Biochemist: The target is the hydrogenase maturation nickel metallochaperone HypA from Atribacterota: MHELRLVREVFEDLLRRGEAEGLQRITRVYLRMGDFTEIDPEVLRYFFTEESRGTILEGAELVIEHSPLRELRLLSFEGE

The starting antibody Fv, numbered sequentially along each chain, is: VH: EVQLQQSGAELVKPGASVKLSCTASGFNVKQLVVHWVKQRPEQGLEWIGRIAFRNGKTKYDPKFQGKATITADTSSNTAYLQLSSLTSEDTAVYYCARLFLFDYWGQGTTLTVSS VL: DIVLTQSQKFMSTSVGDRVSVTCKASQNVKKFLAWYQQKPGQSPKALIYSPNLRDSGVPDRFTGSGSGTDFTLTISNVQSEDLAEYFCQQLSSPPYTFGGGTKLEIK

A model of the two together, with the target as the first chain:
Amino acid sequence: MHELRLVREVFEDLLRRGEAEGLQRITRVYLRMGDFTEIDPEVLRYFFTEESRGTILEGAELVIEHSPLRELRLLSFEGE
Amino acid sequence: EVQLQQSGAELVKPGASVKLSCTASGFNVKQLVVHWVKQRPEQGLEWIGRIAFRNGKTKYDPKFQGKATITADTSSNTAYLQLSSLTSEDTAVYYCARLFLFDYWGQGTTLTVSS
Amino acid sequence: DIVLTQSQKFMSTSVGDRVSVTCKASQNVKKFLAWYQQKPGQSPKALIYSPNLRDSGVPDRFTGSGSGTDFTLTISNVQSEDLAEYFCQQLSSPPYTFGGGTKLEIK
């Protein structure tokens, strides 16, 4: 289980899909996140906030629901 | 894989200006944010600023305001660092980099300011 | 500006030893501190993020700890290839300042 790899994959997938949809910005992202040993929601939000600066993800709200599984999954996203 | 290829070494005289380049390959440049970092042998690393390719928006360390100008050209996948009114204090290695989650650094460009 | 102080500029150790590199921030940076390794003639490479997440491919002997203002990079079972300069960077707020560096020599 490579926790940082999962975060990187979700971030890149969001950028790719938002561009494919022609969005000017992504305003909200829905994630499902299980219990990890190294990454928690605070660290996840930090990485997304800082990495999103200057991208179509800048300022996007992360809505994180809990999972009983050890996973990080992109459920959906909204944009304009 | 993402790569950042920097321009070659520069030897310039005090008072001149120089423009260093950083070309990105293997990545979606529209969403790229490039940071510039200065390294001097005895003073270490200093963050200069960043630019977003998407909209050209920059952020600088205040002490580099007026010294450094960061630009980007999405058609050539290239970011630039322009340094003006060069002095011996500008002699350094300059890196372009992605920081945070996707850490990756260019190979560095050596700038020597000498009379 | 947030000033990062690495009080030890130089450390000398032997293969198999344990060393700790410290970094003290002038302001609270919460968990948002990274550690870099720069080998002679190379660009910096991130080792540790925030402050205990190892980057992919970083050996388990590198560990990070701390929060707020006091942070530590620990290298256990030091190997000859660990000869490098190590420095911290705060990523809490711009300007994203760096520590002055700690050079590690291996006997």

Structural biologist: All structures and binding effects here are computed predictions, with no measurements behind them.

Biochemist: The first trial changes the heavy chain, HC R98Y/F102Q, and the light chain, LC F32V. What do the original residues touch?

Structural biologist: HC R98 forms a salt bridge with target E51, HC F102 lies against target R8, F11, E12 and E51, and LC F32 meets target Y46. The modelled interaction gets much weaker, with no reliable placement. Losing a charge pair and two rings together probably removes too much support.

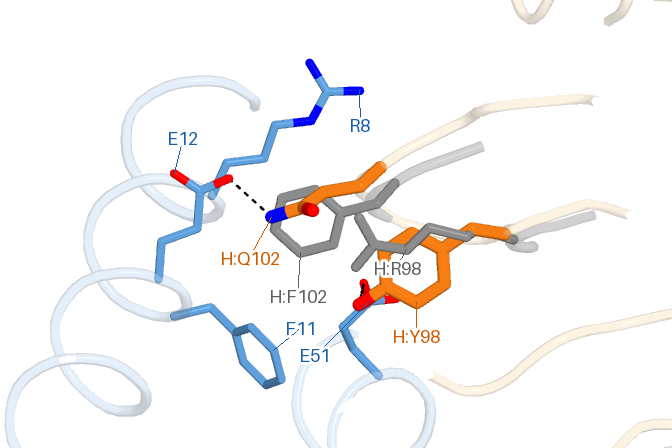
HC R98Y/F102Q near target R8, F11, E12 and E51, with old side chains gray, new ones orange and target residues blue. These views use one predicted model apiece and draw its polar contacts as dashes; the description keeps to bonds found in a majority of the models.

Biochemist: What about LC F32Y/S56I?

Structural biologist: LC F32 rests on target Y46, while LC S56 grazes target R8. The pair is predicted to strengthen binding and becomes the reference. Tyrosine keeps the ring contact and isoleucine reaches target R5, plausibly burying more surface, though either change could be responsible.

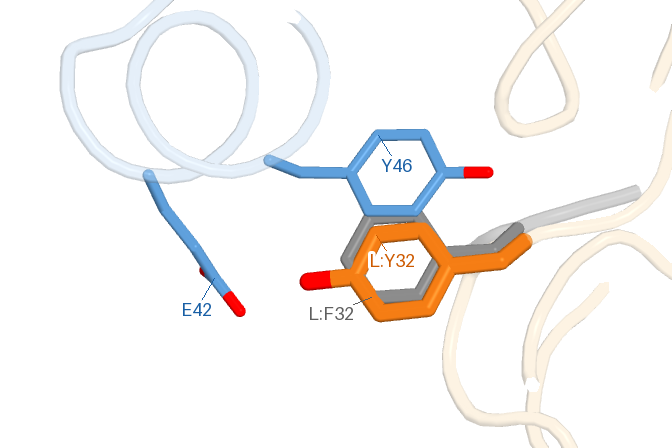
LC F32Y with target E42 and Y46.

Biochemist: Next comes HC R50Y/R54G with LC L53P.

Structural biologist: HC R50 brushes target R53. HC R54 hydrogen-bonds to the target's Q24 backbone and lies along T55 and I56, while LC L53 contacts target L4, I39 and F47. The calculation strongly disfavors this variant, leaving its position uncertain. Glycine and proline may strip contacts and disturb both loops.

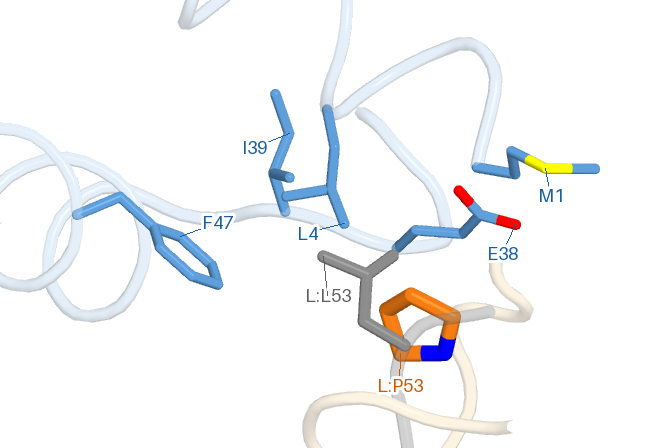
LC L53P among target M1, L4, E38, I39 and F47.

Biochemist: And HC K30R/D103K with LC Y49L/N52T?

Structural biologist: HC K30 skims target E19, and LC Y49 contacts target L4 and F47 and hydrogen-bonds to R8. The other two lack steady contacts. This is expected to be a much stronger binder, so all four changes enter the reference. HC R30 forms a salt bridge with target E19, LC L49 keeps the hydrophobic contacts, and HC K103 grazes target R8 and F47. Added positive charge may suit this acidic target, but no change is isolated.

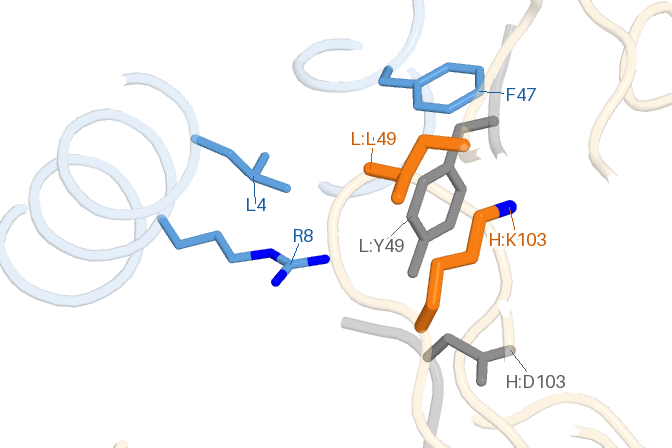
LC Y49L and HC D103K beside target L4, R8 and F47.

Biochemist: How does HC R30Y/Q31Y/V33L with LC L49V compare?

Structural biologist: HC R30 pairs with target E19. HC Q31 contacts target L15 and T55 and hydrogen-bonds to E19 and the I56 backbone. HC V33 skims target R53 to T55, and LC L49 meets target L4 and F47. Predicted binding is about level, so the reference stays. Both tyrosines touch target E19, and HC Y31 bonds to the target's R16 backbone, perhaps offsetting the lost salt bridge and LC V49's loss of target L4.

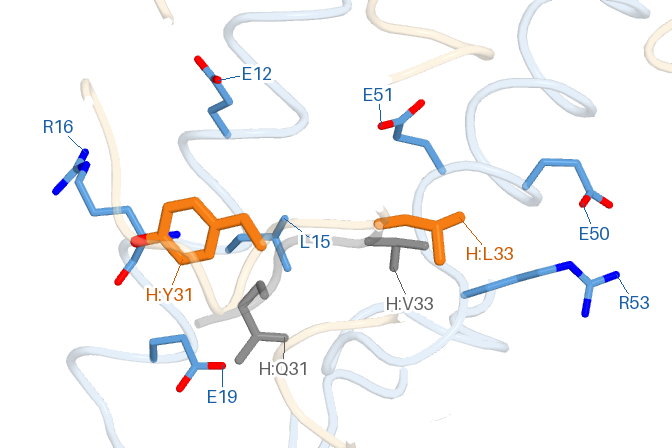
HC Q31Y/V33L with target E12, L15, R16, E19, E50, E51 and R53.

Biochemist: Then HC R30K/F102L with LC S50R?

Structural biologist: HC R30 has its salt bridge, HC F102 spans target R8, F11, E12 and E51, and LC S50 touches target F47. These changes are predicted to weaken binding greatly. HC K30 only grazes target E19, HC L102 loses target E12, and LC R50 trades target F47 for V43, Y46 and a salt bridge with E42. That new charge pair apparently cannot cover the losses.

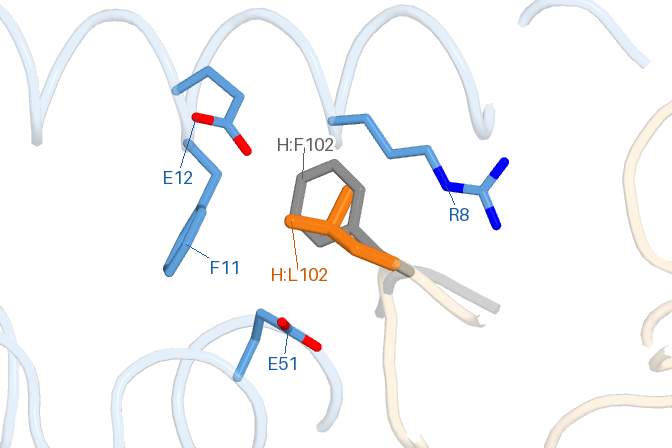
HC F102L against target R8, F11, E12 and E51.

Biochemist: What happens with HC R30Y/F100L/F102H?

Structural biologist: HC R30 pairs with target E19, HC F100 covers target F47 and E50, and HC F102 sits by target F11. The modelled interaction gets far weaker, and no dependable arrangement emerges. HC R30Y was tolerated in other company, so I suspect the phenylalanine replacements.

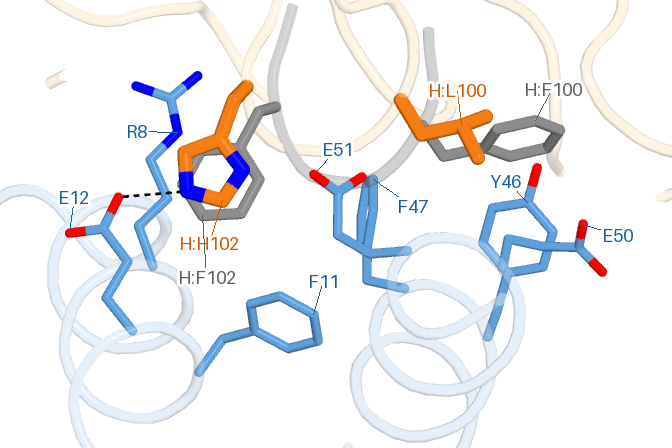
HC F100L/F102H near target R8, F11, E12, Y46, F47, E50 and E51.

Biochemist: Take HC Q31F/F100V with LC D55E/Y96V.

Structural biologist: HC Q31 bonds to target E19 and I56, HC F100 covers target F47 and E50, LC D55 pairs with target R8, and LC Y96 brushes target E50. The set is heavily disfavored by the calculation. LC E55 keeps the salt bridge and HC V100 meets target E50 and E51, but LC V96 loses contact. HC F31 cannot form side-chain hydrogen bonds, unlike glutamine or tyrosine, which may contribute.

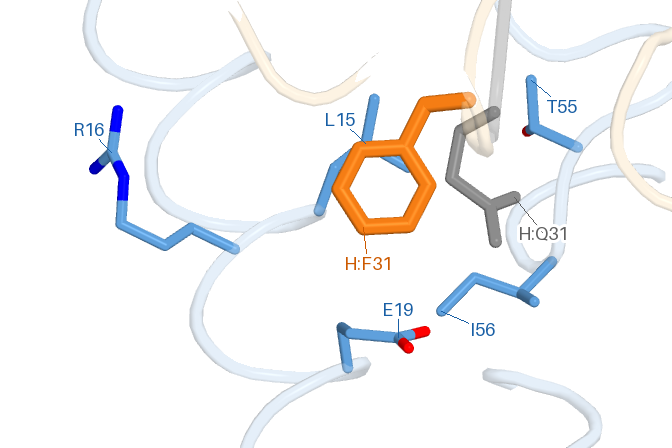
HC Q31F with target L15, R16, E19, T55 and I56.

Biochemist: What of HC A52P with LC D55N/S92G?

Structural biologist: HC A52 touches target G54, LC D55 pairs with target R8, and the LC S92 backbone bonds to target Y46. Predicted binding hardly moves, and the reference stands. Proline adds target R53, asparagine hydrogen-bonds to target R8, and glycine keeps the backbone bond. A neutral partner for that arginine seems adequate here.

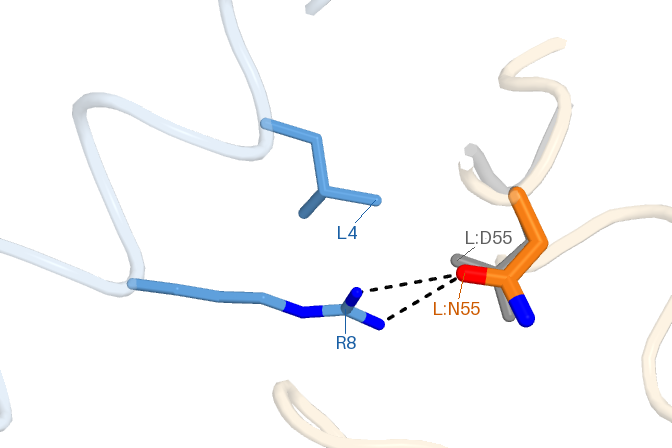
LC D55N beside target L4 and R8.

Biochemist: Now HC F100Y/L101A with LC Y32V/R54F.

Structural biologist: HC F100 covers target F47 and E50. HC L101 nestles among target V7, F11 and F47, its backbone bonding to R8 and E51. LC Y32 contacts target E42, V43 and Y46, and LC R54 skims target H2 and L4. A much weaker binder is expected, with no trustworthy placement. Alanine probably leaves a hydrophobic hollow unfilled, and valine removes the ring beside target Y46.

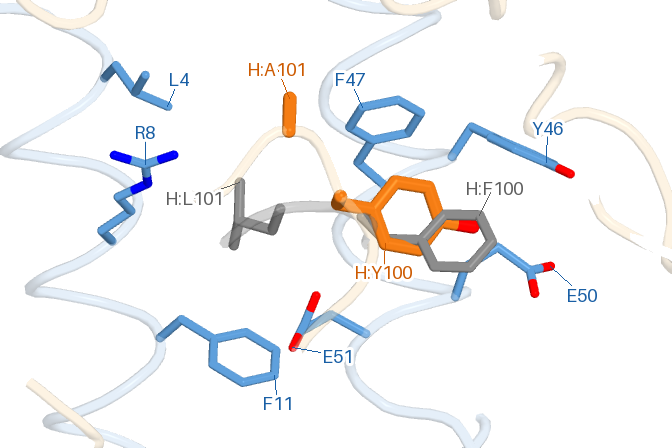
HC F100Y/L101A overlaid on the reference pose, with target L4, R8, F11, Y46, F47, E50 and E51.

Biochemist: And HC V34L with LC S92Y?

Structural biologist: HC V34 has no stable contact, and LC S92 bonds to target Y46 through its backbone. The calculation shows no clear preference, so neither is kept. Leucine makes no contact either, and tyrosine retains the bond, which needs no particular side chain.

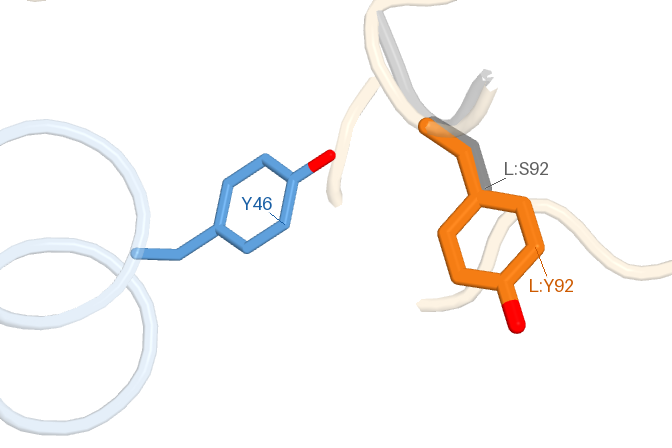
LC S92Y next to target Y46.

Biochemist: How about HC A52H/L101H with LC S50F?

Structural biologist: HC A52 meets target G54, HC L101 sits among target V7, F11 and F47, and LC S50 also touches target F47. The modelled interaction weakens sharply, and the complex cannot be placed with confidence. Polar histidine likely suits leucine's greasy niche poorly, and the other rings may add crowding.

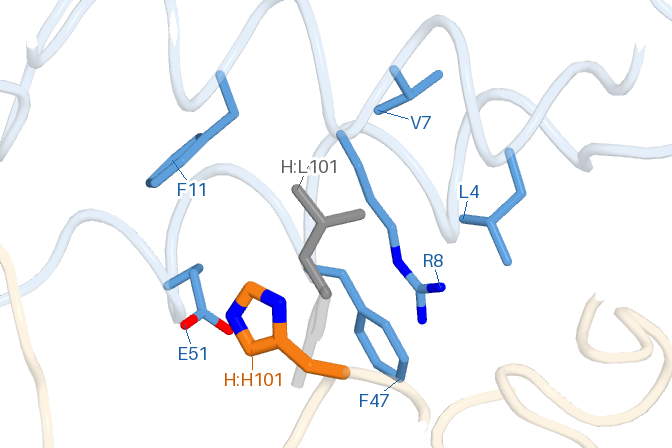
HC L101H overlaid on the reference pose, with target L4, V7, R8, F11, F47 and E51.

Biochemist: What does HC V29I/L99I with LC P94K do?

Structural biologist: None of those residues consistently touches the target. The combination is favored by the calculation and becomes the reference. The replacements make no steady contacts either, while HC V33 regains target G54 and HC N28 loses several interactions. Contacts don't explain this result; loop shape or overall charge might.

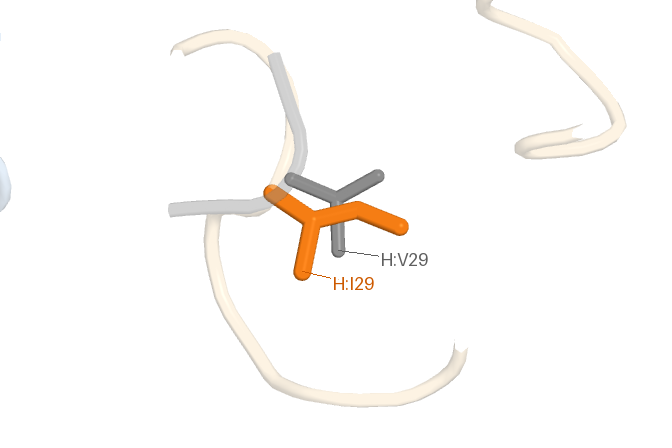
HC V29I, with no target residue close enough to draw.

Biochemist: Next is HC F100V with LC L91F.

Structural biologist: HC F100 rests against target E50, while LC L91 touches target F47 and bonds through its backbone to target Y46. The modelled interaction is essentially unchanged, leaving the reference in place. Valine contacts target E50 and E51, phenylalanine meets both target rings, and LC K94 gains a salt bridge with target E50. These may compensate for the smaller HC side chain.

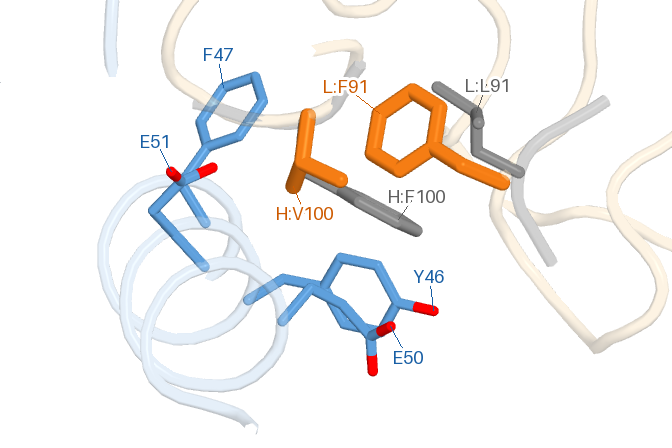
HC F100V and LC L91F with target Y46, F47, E50 and E51.

Biochemist: And HC A52W/F100H?

Structural biologist: HC A52 touches target G54, and HC F100 target E50. The pair is predicted to weaken binding. Both contacts survive and tryptophan adds target R53, but LC Y32 loses target V43 and LC L49 loses target F47. The bulky tryptophan may shift the antibody, though histidine could contribute.

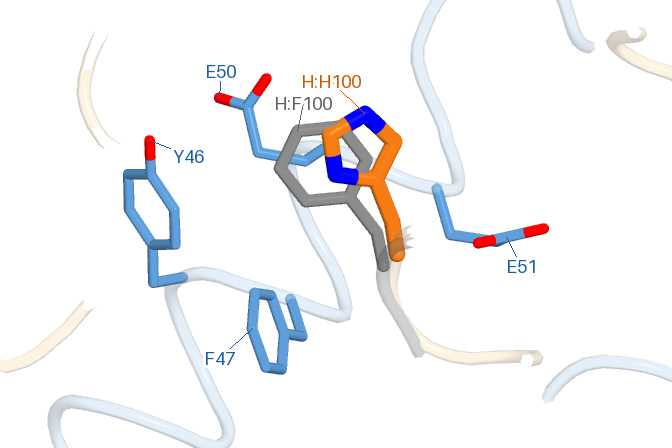
HC F100H near target Y46, F47, E50 and E51.

Biochemist: What about LC L49F/S92Y/Y96D?

Structural biologist: LC L49 contacts target L4 and F47, LC S92 bonds to target Y46, and LC Y96 brushes target E50. This is expected to be a far weaker binder. Phenylalanine keeps only target F47, and the other two lose contact. Since LC S92Y was tolerated earlier, I suspect the lost leucine contact or repulsion between aspartate and target E50.

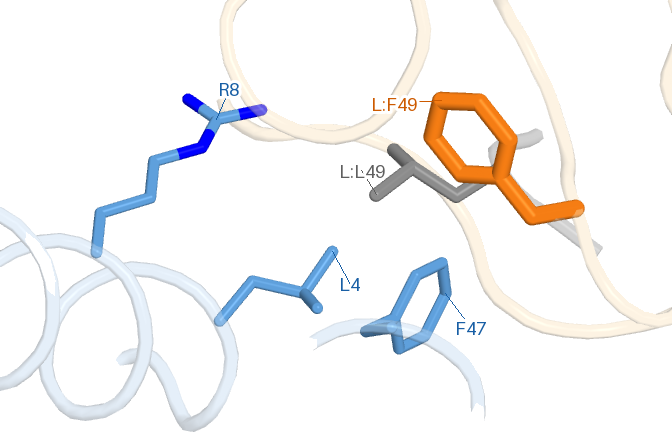
LC L49F with target L4, R8 and F47.

Biochemist: Then HC N28L/R30K with LC S50G?

Structural biologist: In this reference HC N28 skims target R16 and E19, HC R30 only grazes target E19, and LC S50 touches target F47. Predicted binding stays about the same, so nothing carries forward. Leucine settles against target E12, L15 and R16, perhaps balancing glycine's looser contact with target F47. Lysine still grazes target E19.

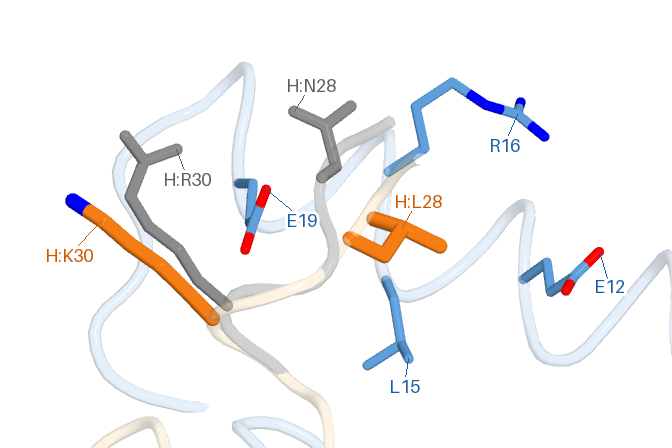
HC N28L/R30K beside target E12, L15, R16 and E19.

Biochemist: Which design comes out best overall?

Structural biologist: The one carrying HC V29I/K30R/L99I/D103K and LC F32Y/Y49L/N52T/S56I/P94K. It has a confidently modelled interface and is expected to be a much stronger binder than the start: VH: EVQLQQSGAELVKPGASVKLSCTASGFNIRQLVVHWVKQRPEQGLEWIGRIAFRNGKTKYDPKFQGKATITADTSSNTAYLQLSSLTSEDTAVYYCARIFLFKYWGQGTTLTVSS VL: DIVLTQSQKFMSTSVGDRVSVTCKASQNVKKYLAWYQQKPGQSPKALILSPTLRDIGVPDRFTGSGSGTDFTLTISNVQSEDLAEYFCQQLSSKPYTFGGGTKLEIK

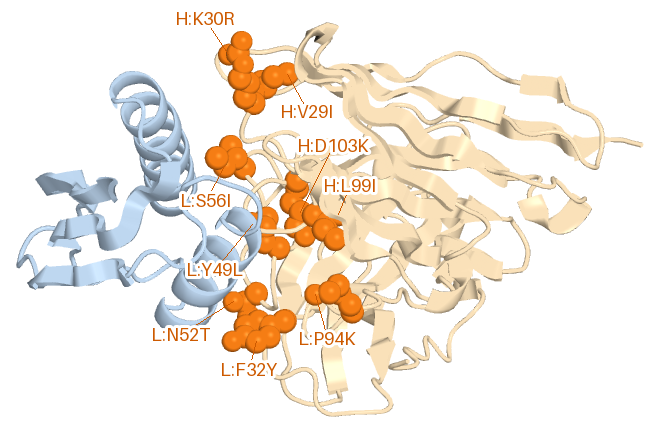
The final complex, with the target pale blue, the binder pale orange and side chains differing from the start as orange spheres.

Biochemist: So what does this target want from a binder?

Structural biologist: The predictions favor hydrophobic cover for its helices: HC L101 among target V7, F11 and F47, HC F102 beside target R8 and F11, LC L49 and L53 by target L4, and an aromatic at LC 32 against target Y46. Around these, they favor complementary polar groups: HC R98 for target E51, LC K31 for target D40 and E42, LC D55 or asparagine for target R8, HC R54 for the target's Q24 backbone, and a hydrogen-bonding side chain at HC 31 near target E19.

They disfavor designs that shrink HC L101 or F102 or make them polar, put valine at LC 32, place large rings at HC 52, or bring an acid near target E50. Because changes always came in groups, each of these preferences remains an inference.